# Side-chain swaps in a minibinder against a bAvd-like protein

A lone histidine sits among the leucines, small nonpolar residues and acidic side chains of a largely helical site on the target, a bAvd-like domain-containing protein from Comamonadaceae. Every structure and every effect on binding described here is computed from a model of the interface, not measured.

Target sequence: MALYSDLPIYKHGCDLLSLALDVQTQMPRIFKRSLGEKIHALCVDMLEAMAMANASRGNDRVQQLDTLLQHLRATTAMLRVSHNKRLISPKLWAESVELLDAVGSQAGGWRKQTVGNLSAAPAA

Starting binder sequence: SRPRFNRSQFLPLLRSLRPFDEDGLEDVKEAVRDFERSGGSERDLRRRLERLLDRLFDDVDRRFRRNPNEGAQRQFDKLRRIFRFFL

The 87-residue binder meets the target mainly through its N-terminal loop, helix 1 and helix 4. Each design is made from, and compared with, the best one so far, called the current lead.

## I82T/F85T

Following I82T/F85T, the complex shows greatly impaired predicted binding. In the starting binder's helix 4, I82 lies against target L47 and E48, and F85 covers target A51, M52 and A55. The variant cannot be placed reliably. Small, polar threonines probably cover this mostly nonpolar patch poorly, though either swap could be responsible.

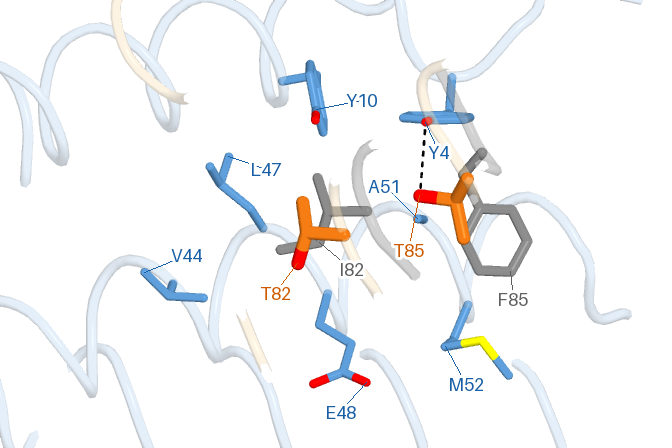
I82T and F85T, with old side chains in gray, new ones in orange, and target residues including L47, E48, A51 and M52 in blue. Here and below, any dashes link polar atoms that lie close in one sampled model; the text counts only contacts that most of the models share.

## F5I/P12M

The F5I/P12M variant looks, in the model, like a far worse binder than the current lead. Binder F5 originally touches target L3, while P12 in helix 1 rests against target L17 and S18. No dependable complex emerges after the swaps. Methionine may be too long for proline's place, or the loop may miss its aromatic ring.

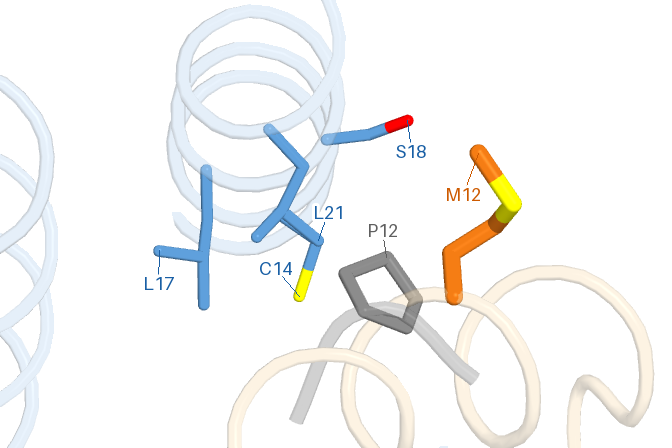
P12M beside target C14, L17, S18 and L21.

## L13N/L87A

Next to the current lead, L13N/L87A is predicted to bind far worse. Binder L13 normally meets target L17, and the terminal L87 touches target L3 while forming a backbone hydrogen bond with target A2. The new arrangement is uncertain, but both swaps remove nonpolar surface, a plausible cost opposite leucines.

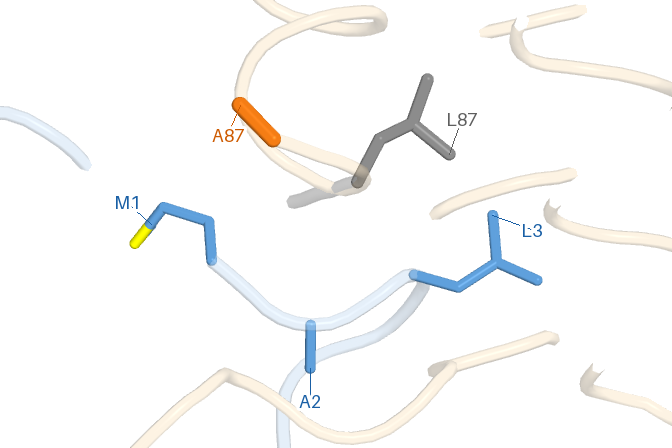
L87A near target M1, A2 and L3, with the variant overlaid on the earlier pose.

## Q9G/K78Y

If the binder undergoes Q9G/K78Y, its complex is expected to form far less readily. Binder Q9 hydrogen-bonds to the backbone of target S5 and lies against target Y10 and C14, while binder K78 forms a salt bridge with target D45. The variant has no trustworthy placement. Glycine removes a side chain and can loosen a helix, and tyrosine removes a charge, so either could do harm.

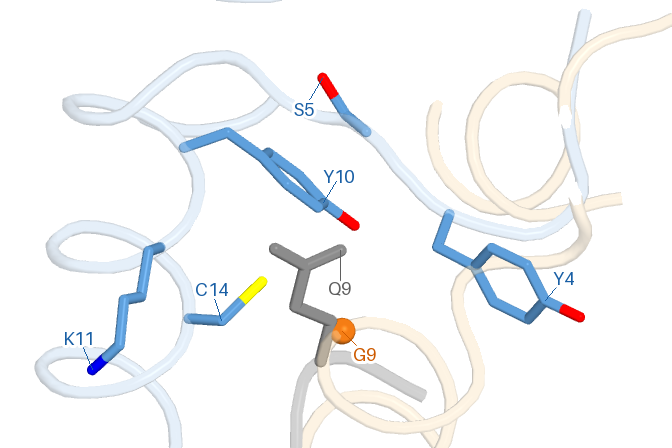
Q9G near target S5, Y10 and C14, with the variant overlaid on the earlier pose.

## Q9V/S16D

Following Q9V/S16D, modelled binding is severely impaired. Valine's side chain cannot reproduce the hydrogen bond from binder Q9 to target S5, and aspartate replaces the serine that bonds to the site's histidine, H40. With the new pose unresolved, disruption of these polar contacts remains an inference.

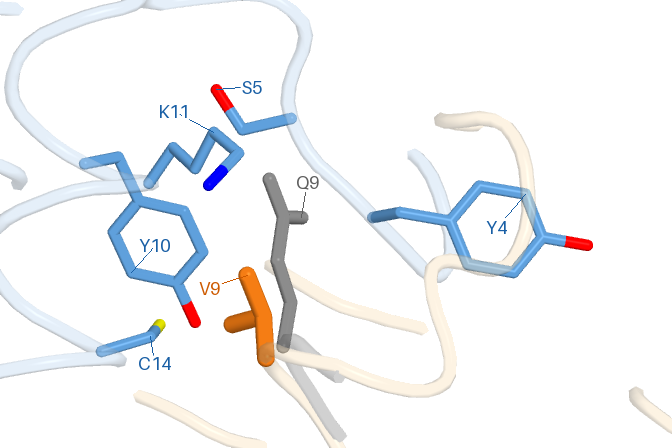
Q9V near target S5, Y10 and C14, superimposed on the earlier pose.

## R4Y/K78R

The R4Y/K78R variant looks like a far poorer binder in the prediction. Binder R4 only grazes target Y4, whereas K78 lies along target D45 and E48. Arginine at 78 keeps the charge, and the variant yields no reliable structure, so the contacts do not explain the loss.

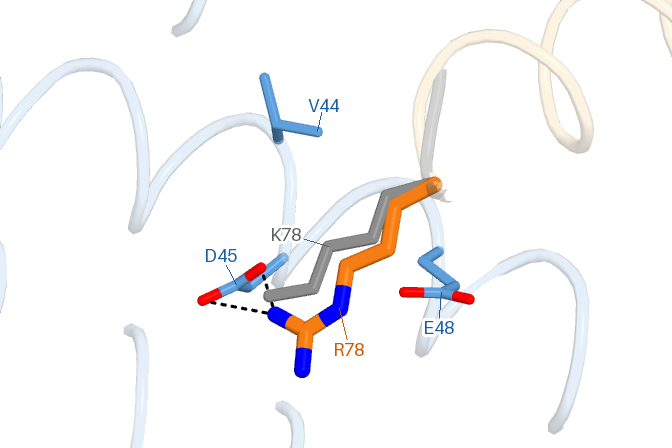
K78R beside target V44, D45 and E48.

## P3F/N6D

Compared with the current lead, still the starting binder, P3F/N6D is predicted to bind far better. Both original loop residues lean on target Y4. Afterwards, binder F3 merely brushes target L3, while binder D6 forms a salt bridge with target K11. Binder F5, R46 and F86 lose their contacts with target L3, M1 and A51, respectively. The new charge pair may help, as may a rearranged loop, but neither swap is isolated. Both are carried forward.

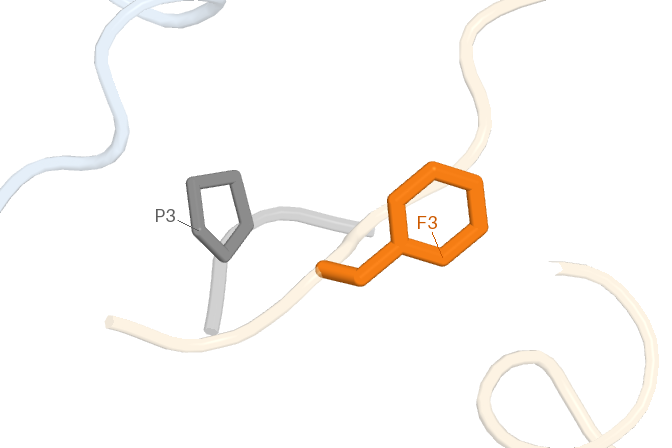
P3F, with the old binder overlaid on the new pose and no target residue close enough to draw.

## D6Q/Q75M

With D6Q/Q75M, the complex is expected to form more readily. Binder position 6 gives up its salt bridge and only skims target S5 and D6. In helix 4, M75 settles against target A41 and V44, which glutamine hardly reached. A flexible nonpolar side chain suits these small hydrophobic residues and may outweigh the lost charge pair. This design becomes the current lead.

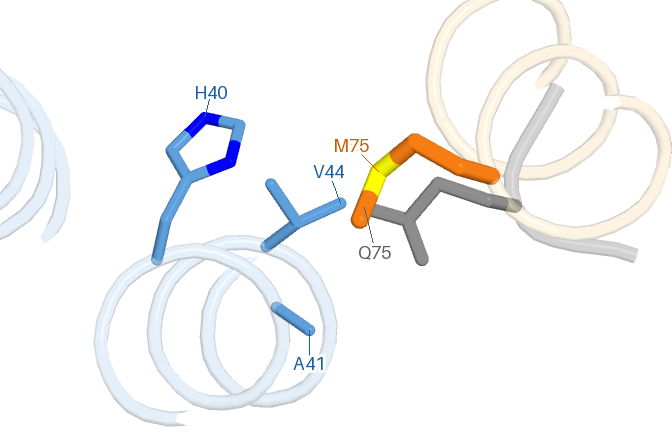
Q75M beside target H40, A41 and V44.

## V28A/F86L

Following V28A/F86L, the complex shows impaired predicted binding. Binder L86 keeps phenylalanine's contact with target Y10 and adds Y4 and S5. Binder K78 and R81 also gain contact with target D45 and E48, but Q9 loses its hydrogen bond to target S5. Position 28 in helix 2 makes no lasting target contact, so any cost there is probably to the binder's own fold. The pair is discarded.

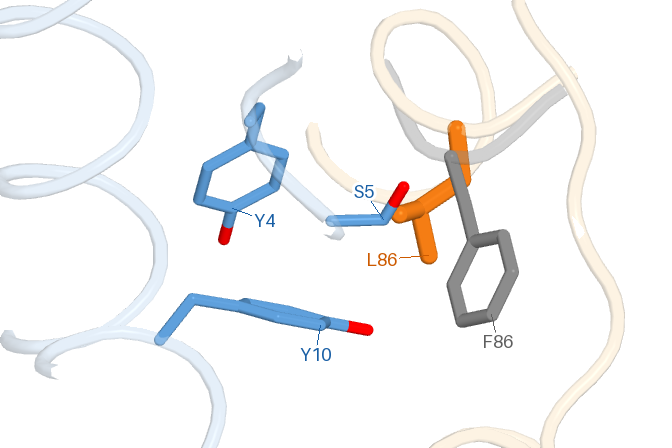
F86L beside target Y4, S5 and Y10.

## Q6D/F35Y

The modelled Q6D/F35Y variant looks like neither a better nor a worse binder than the current lead, which stays. The restored aspartate does not recover its bridge to target K11, and binder position 35 has no persistent target contact with either ring. This hints that M75 drove the gain from D6Q/Q75M.

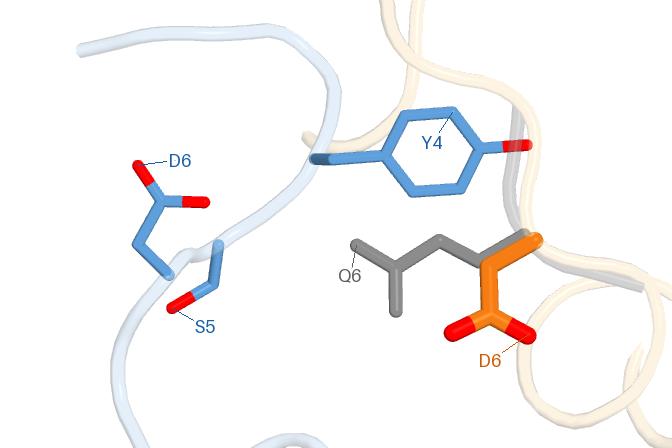
Binder Q6D near target Y4, S5 and D6.

## M75E/L79R

Next to the current lead, M75E/L79R is predicted to bind worse. Binder E75 trades methionine's nonpolar contacts for a negative charge near target D45, a likely repulsion. R79 retains leucine's contact with target V44 and hydrogen-bonds to target H40, but binder S16 loses its own bond to that histidine, and L13 parts from target L17. The new bond apparently fails to compensate.

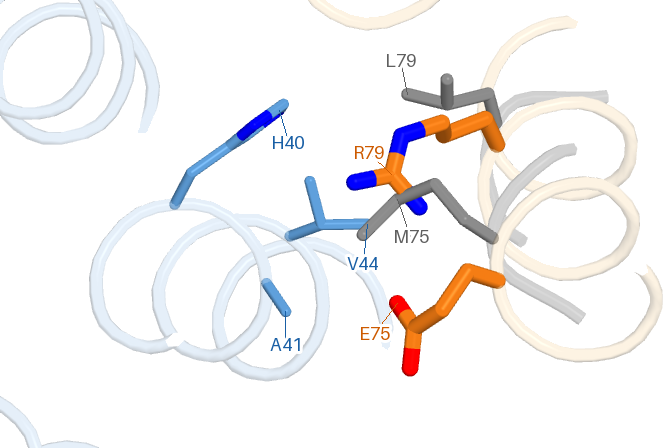
M75E and L79R beside target H40, A41 and V44.

## P12L/F85M

If the binder undergoes P12L/F85M, the complex is expected to form much less readily. In the current lead, P12 meets target L17 and S18, and F85 meets target Y4, A51 and M52. The variant's placement is unreliable. As with P12M, a larger residue at 12 may crowd the target helix, although neither swap is tested alone.

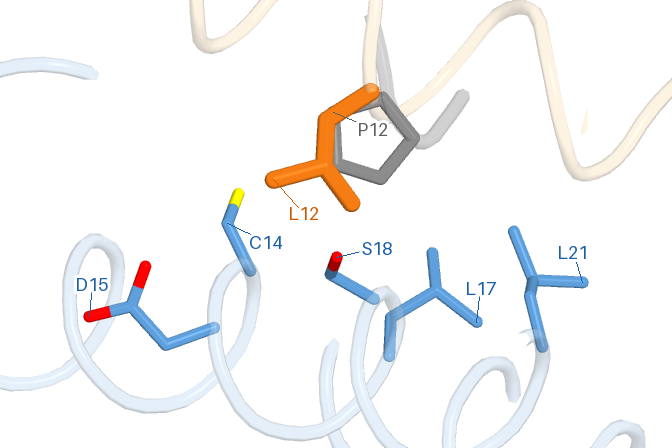
P12L beside target C14, L17, S18 and L21.

## Q6E/R15W

Following Q6E/R15W, computed binding is sharply impaired. Binder W15 still lies against target L21, as arginine did, but the salt bridge with target D22 is gone. Binder position 6 goes from marginal contact to none that lasts. The missing bridge is the likelier cause, though the glutamate may contribute.

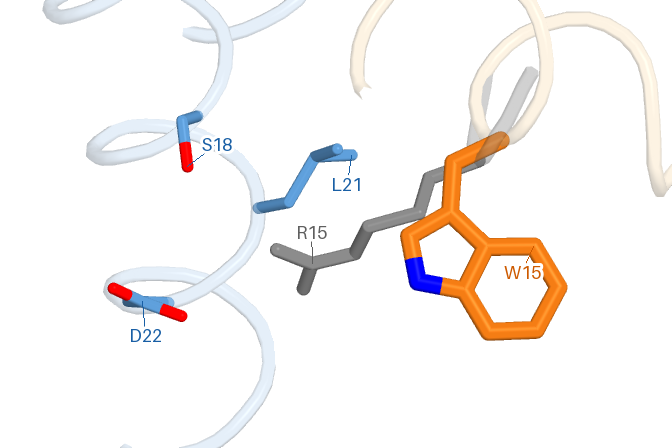
R15W beside target S18, L21 and D22.

## F85I/F86L

The F85I/F86L variant looks like a better binder in the model, and becomes the current lead. Binder I85 keeps contact with target Y4 but releases A51 and M52, while L86 spreads from target Y10 to Y4 and S5. Binder Q9 again loses its hydrogen bond. Since F86L also appears in the weaker V28A/F86L design, the accompanying swap evidently matters. Two branched aliphatic side chains may fit around the target's tyrosines better than two rings.

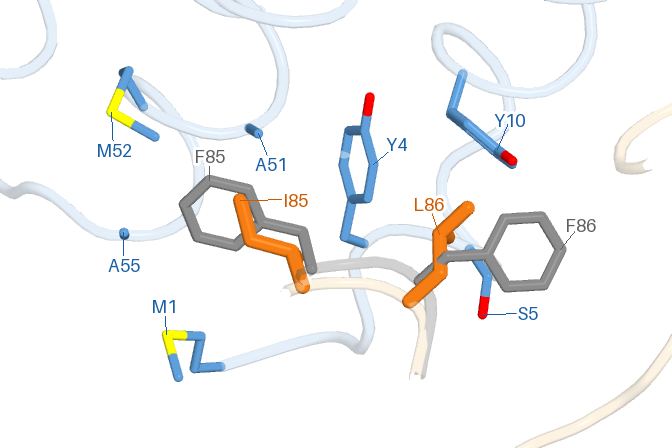
F85I and F86L among target Y4, S5, Y10, A51 and M52.

## F35Y/N67R

Next to the current lead, F35Y/N67R is predicted to bind about equally well. Neither binder position, one in helix 2 and one in a loop, engages the target consistently before or after, which fits the neutral result. The swaps are not kept.

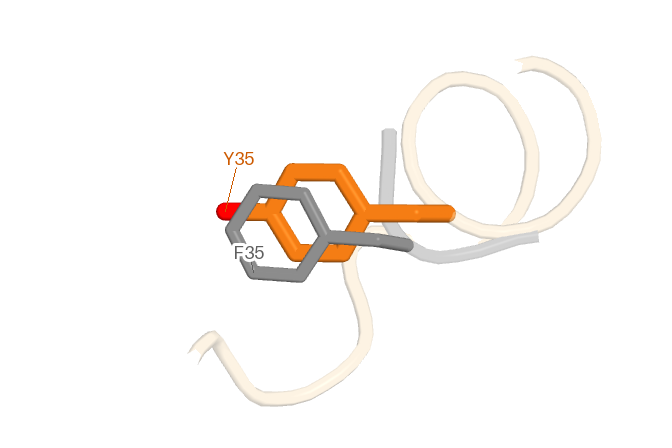
F35Y, with no target residue near enough to draw.

## F3G/R55D

With F3G/R55D, the complex is expected to form less readily. Neither F3 nor R55 of the current lead holds a stable target contact. Afterwards, G3 just grazes target L3 and S5, and D55 remains unengaged. The contacts leave the decline unexplained, though a floppier loop or altered charge on helix 3 could contribute.

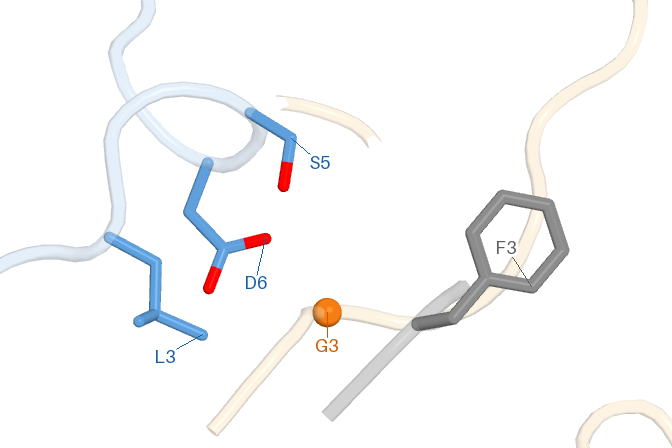
F3G near target L3, S5 and D6, with the old binder overlaid on the new pose.

## K78R/L86A

Following K78R/L86A, predicted binding is greatly impaired. The swaps replace the lysine paired with target D45 and the leucine against target Y4, S5 and Y10, leaving no credible pose. Alanine probably underfills that space. K78R has now accompanied two large losses, which casts suspicion on it without proving it harmful.

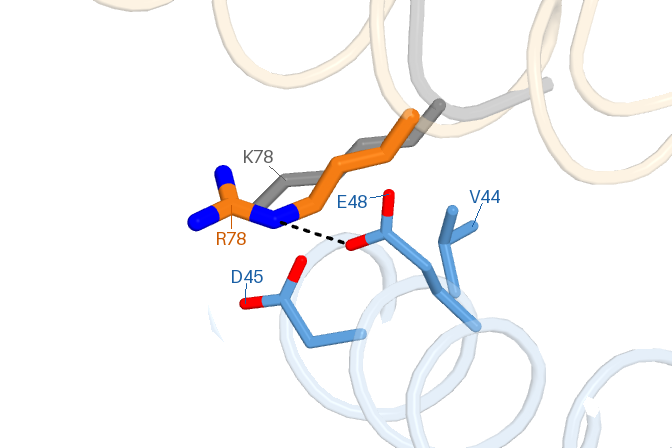
K78R near target V44, D45 and E48.

## L25A/N67R

In the prediction, L25A/N67R looks no better and no worse than the current lead, which is retained. Neither binder position has a lasting target contact in either form. Binder R2 loses its contact with target L3, apparently at little cost.

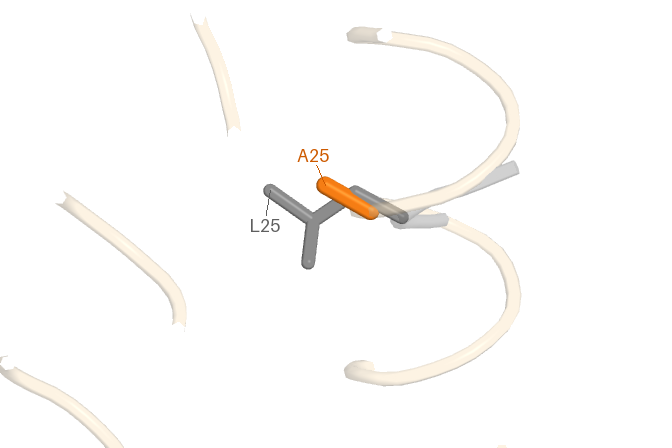
L25A, with no target residue within drawing range.

## R15K/I82V

Relative to the current lead, R15K/I82V is predicted to bind far worse. Binder K15 still touches target L21 but, despite its charge, loses arginine's bridge to D22. Binder position 82 shifts from target L47 to E48. Elsewhere, Q9 regains its hydrogen bond and I85 reaches target A51, while K78 and L86 lose contact with target E48 and Y4. Both new side chains are smaller, so insufficient reach at either position is plausible.

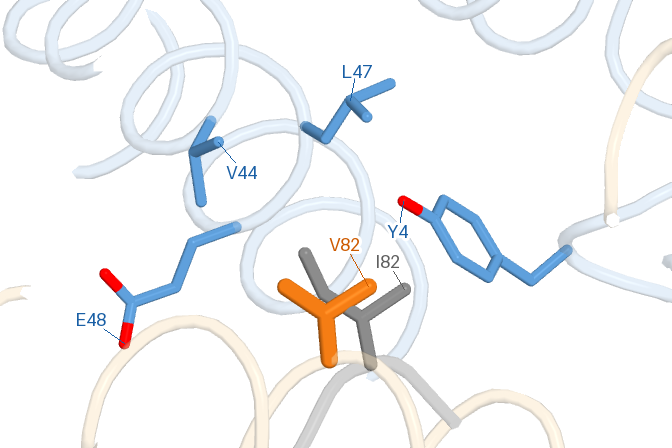
I82V beside target Y4, V44, L47 and E48.

## The resulting binder

The best design overall is the F85I/F86L variant, which carries P3F/N6Q/Q75M/F85I/F86L relative to the start. It is predicted to bind far better than the starting binder, and its interface is modelled with confidence.

Final sequence: SRFRFQRSQFLPLLRSLRPFDEDGLEDVKEAVRDFERSGGSERDLRRRLERLLDRLFDDVDRRFRRNPNEGAQRMFDKLRRIFRILL

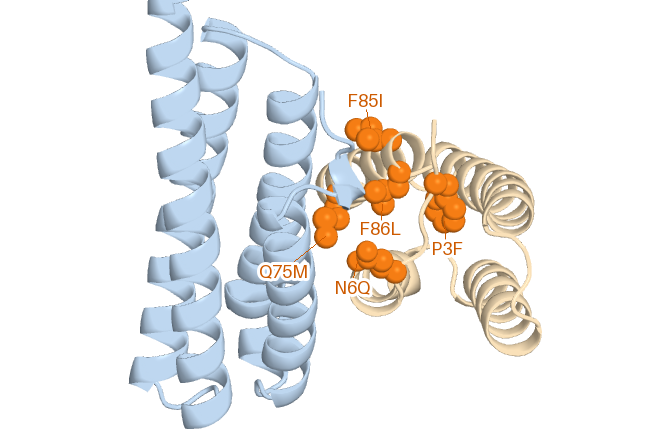
The final complex, with the target in pale blue, the binder in pale orange and side chains that differ from the start as orange spheres.

## What the target wants from a binder

The predictions favor two binder helices that combine nonpolar contacts with well-placed positive charges. Because every swap is paired with another, preferences at single positions are inferences.

On helix 1, they favor arginine at 15 to reach target D22, compact proline at 12 and leucine at 13 against target L17, and serine at 16 for target H40. Glutamine at 9 lies against target Y10 and C14, although its hydrogen bond appears dispensable.

On helix 4, they favor methionine at 75 and leucine at 79 around target V44, isoleucine at 82 against target L47, and isoleucine with leucine at 85 and 86 around target Y4 and Y10. Binder K78 and R81 pair with target D45 and E48. In the final model, the loop residues R2 and R4 also bridge to target D6.

The predictions argue against charges at binder positions 75 and 79, extra bulk at 12, and small or polar replacements at 82, 85 and 86. Even swaps that preserve charge at 15 or 78 deserve caution, since the target's acidic residues may select for side-chain length and shape as well.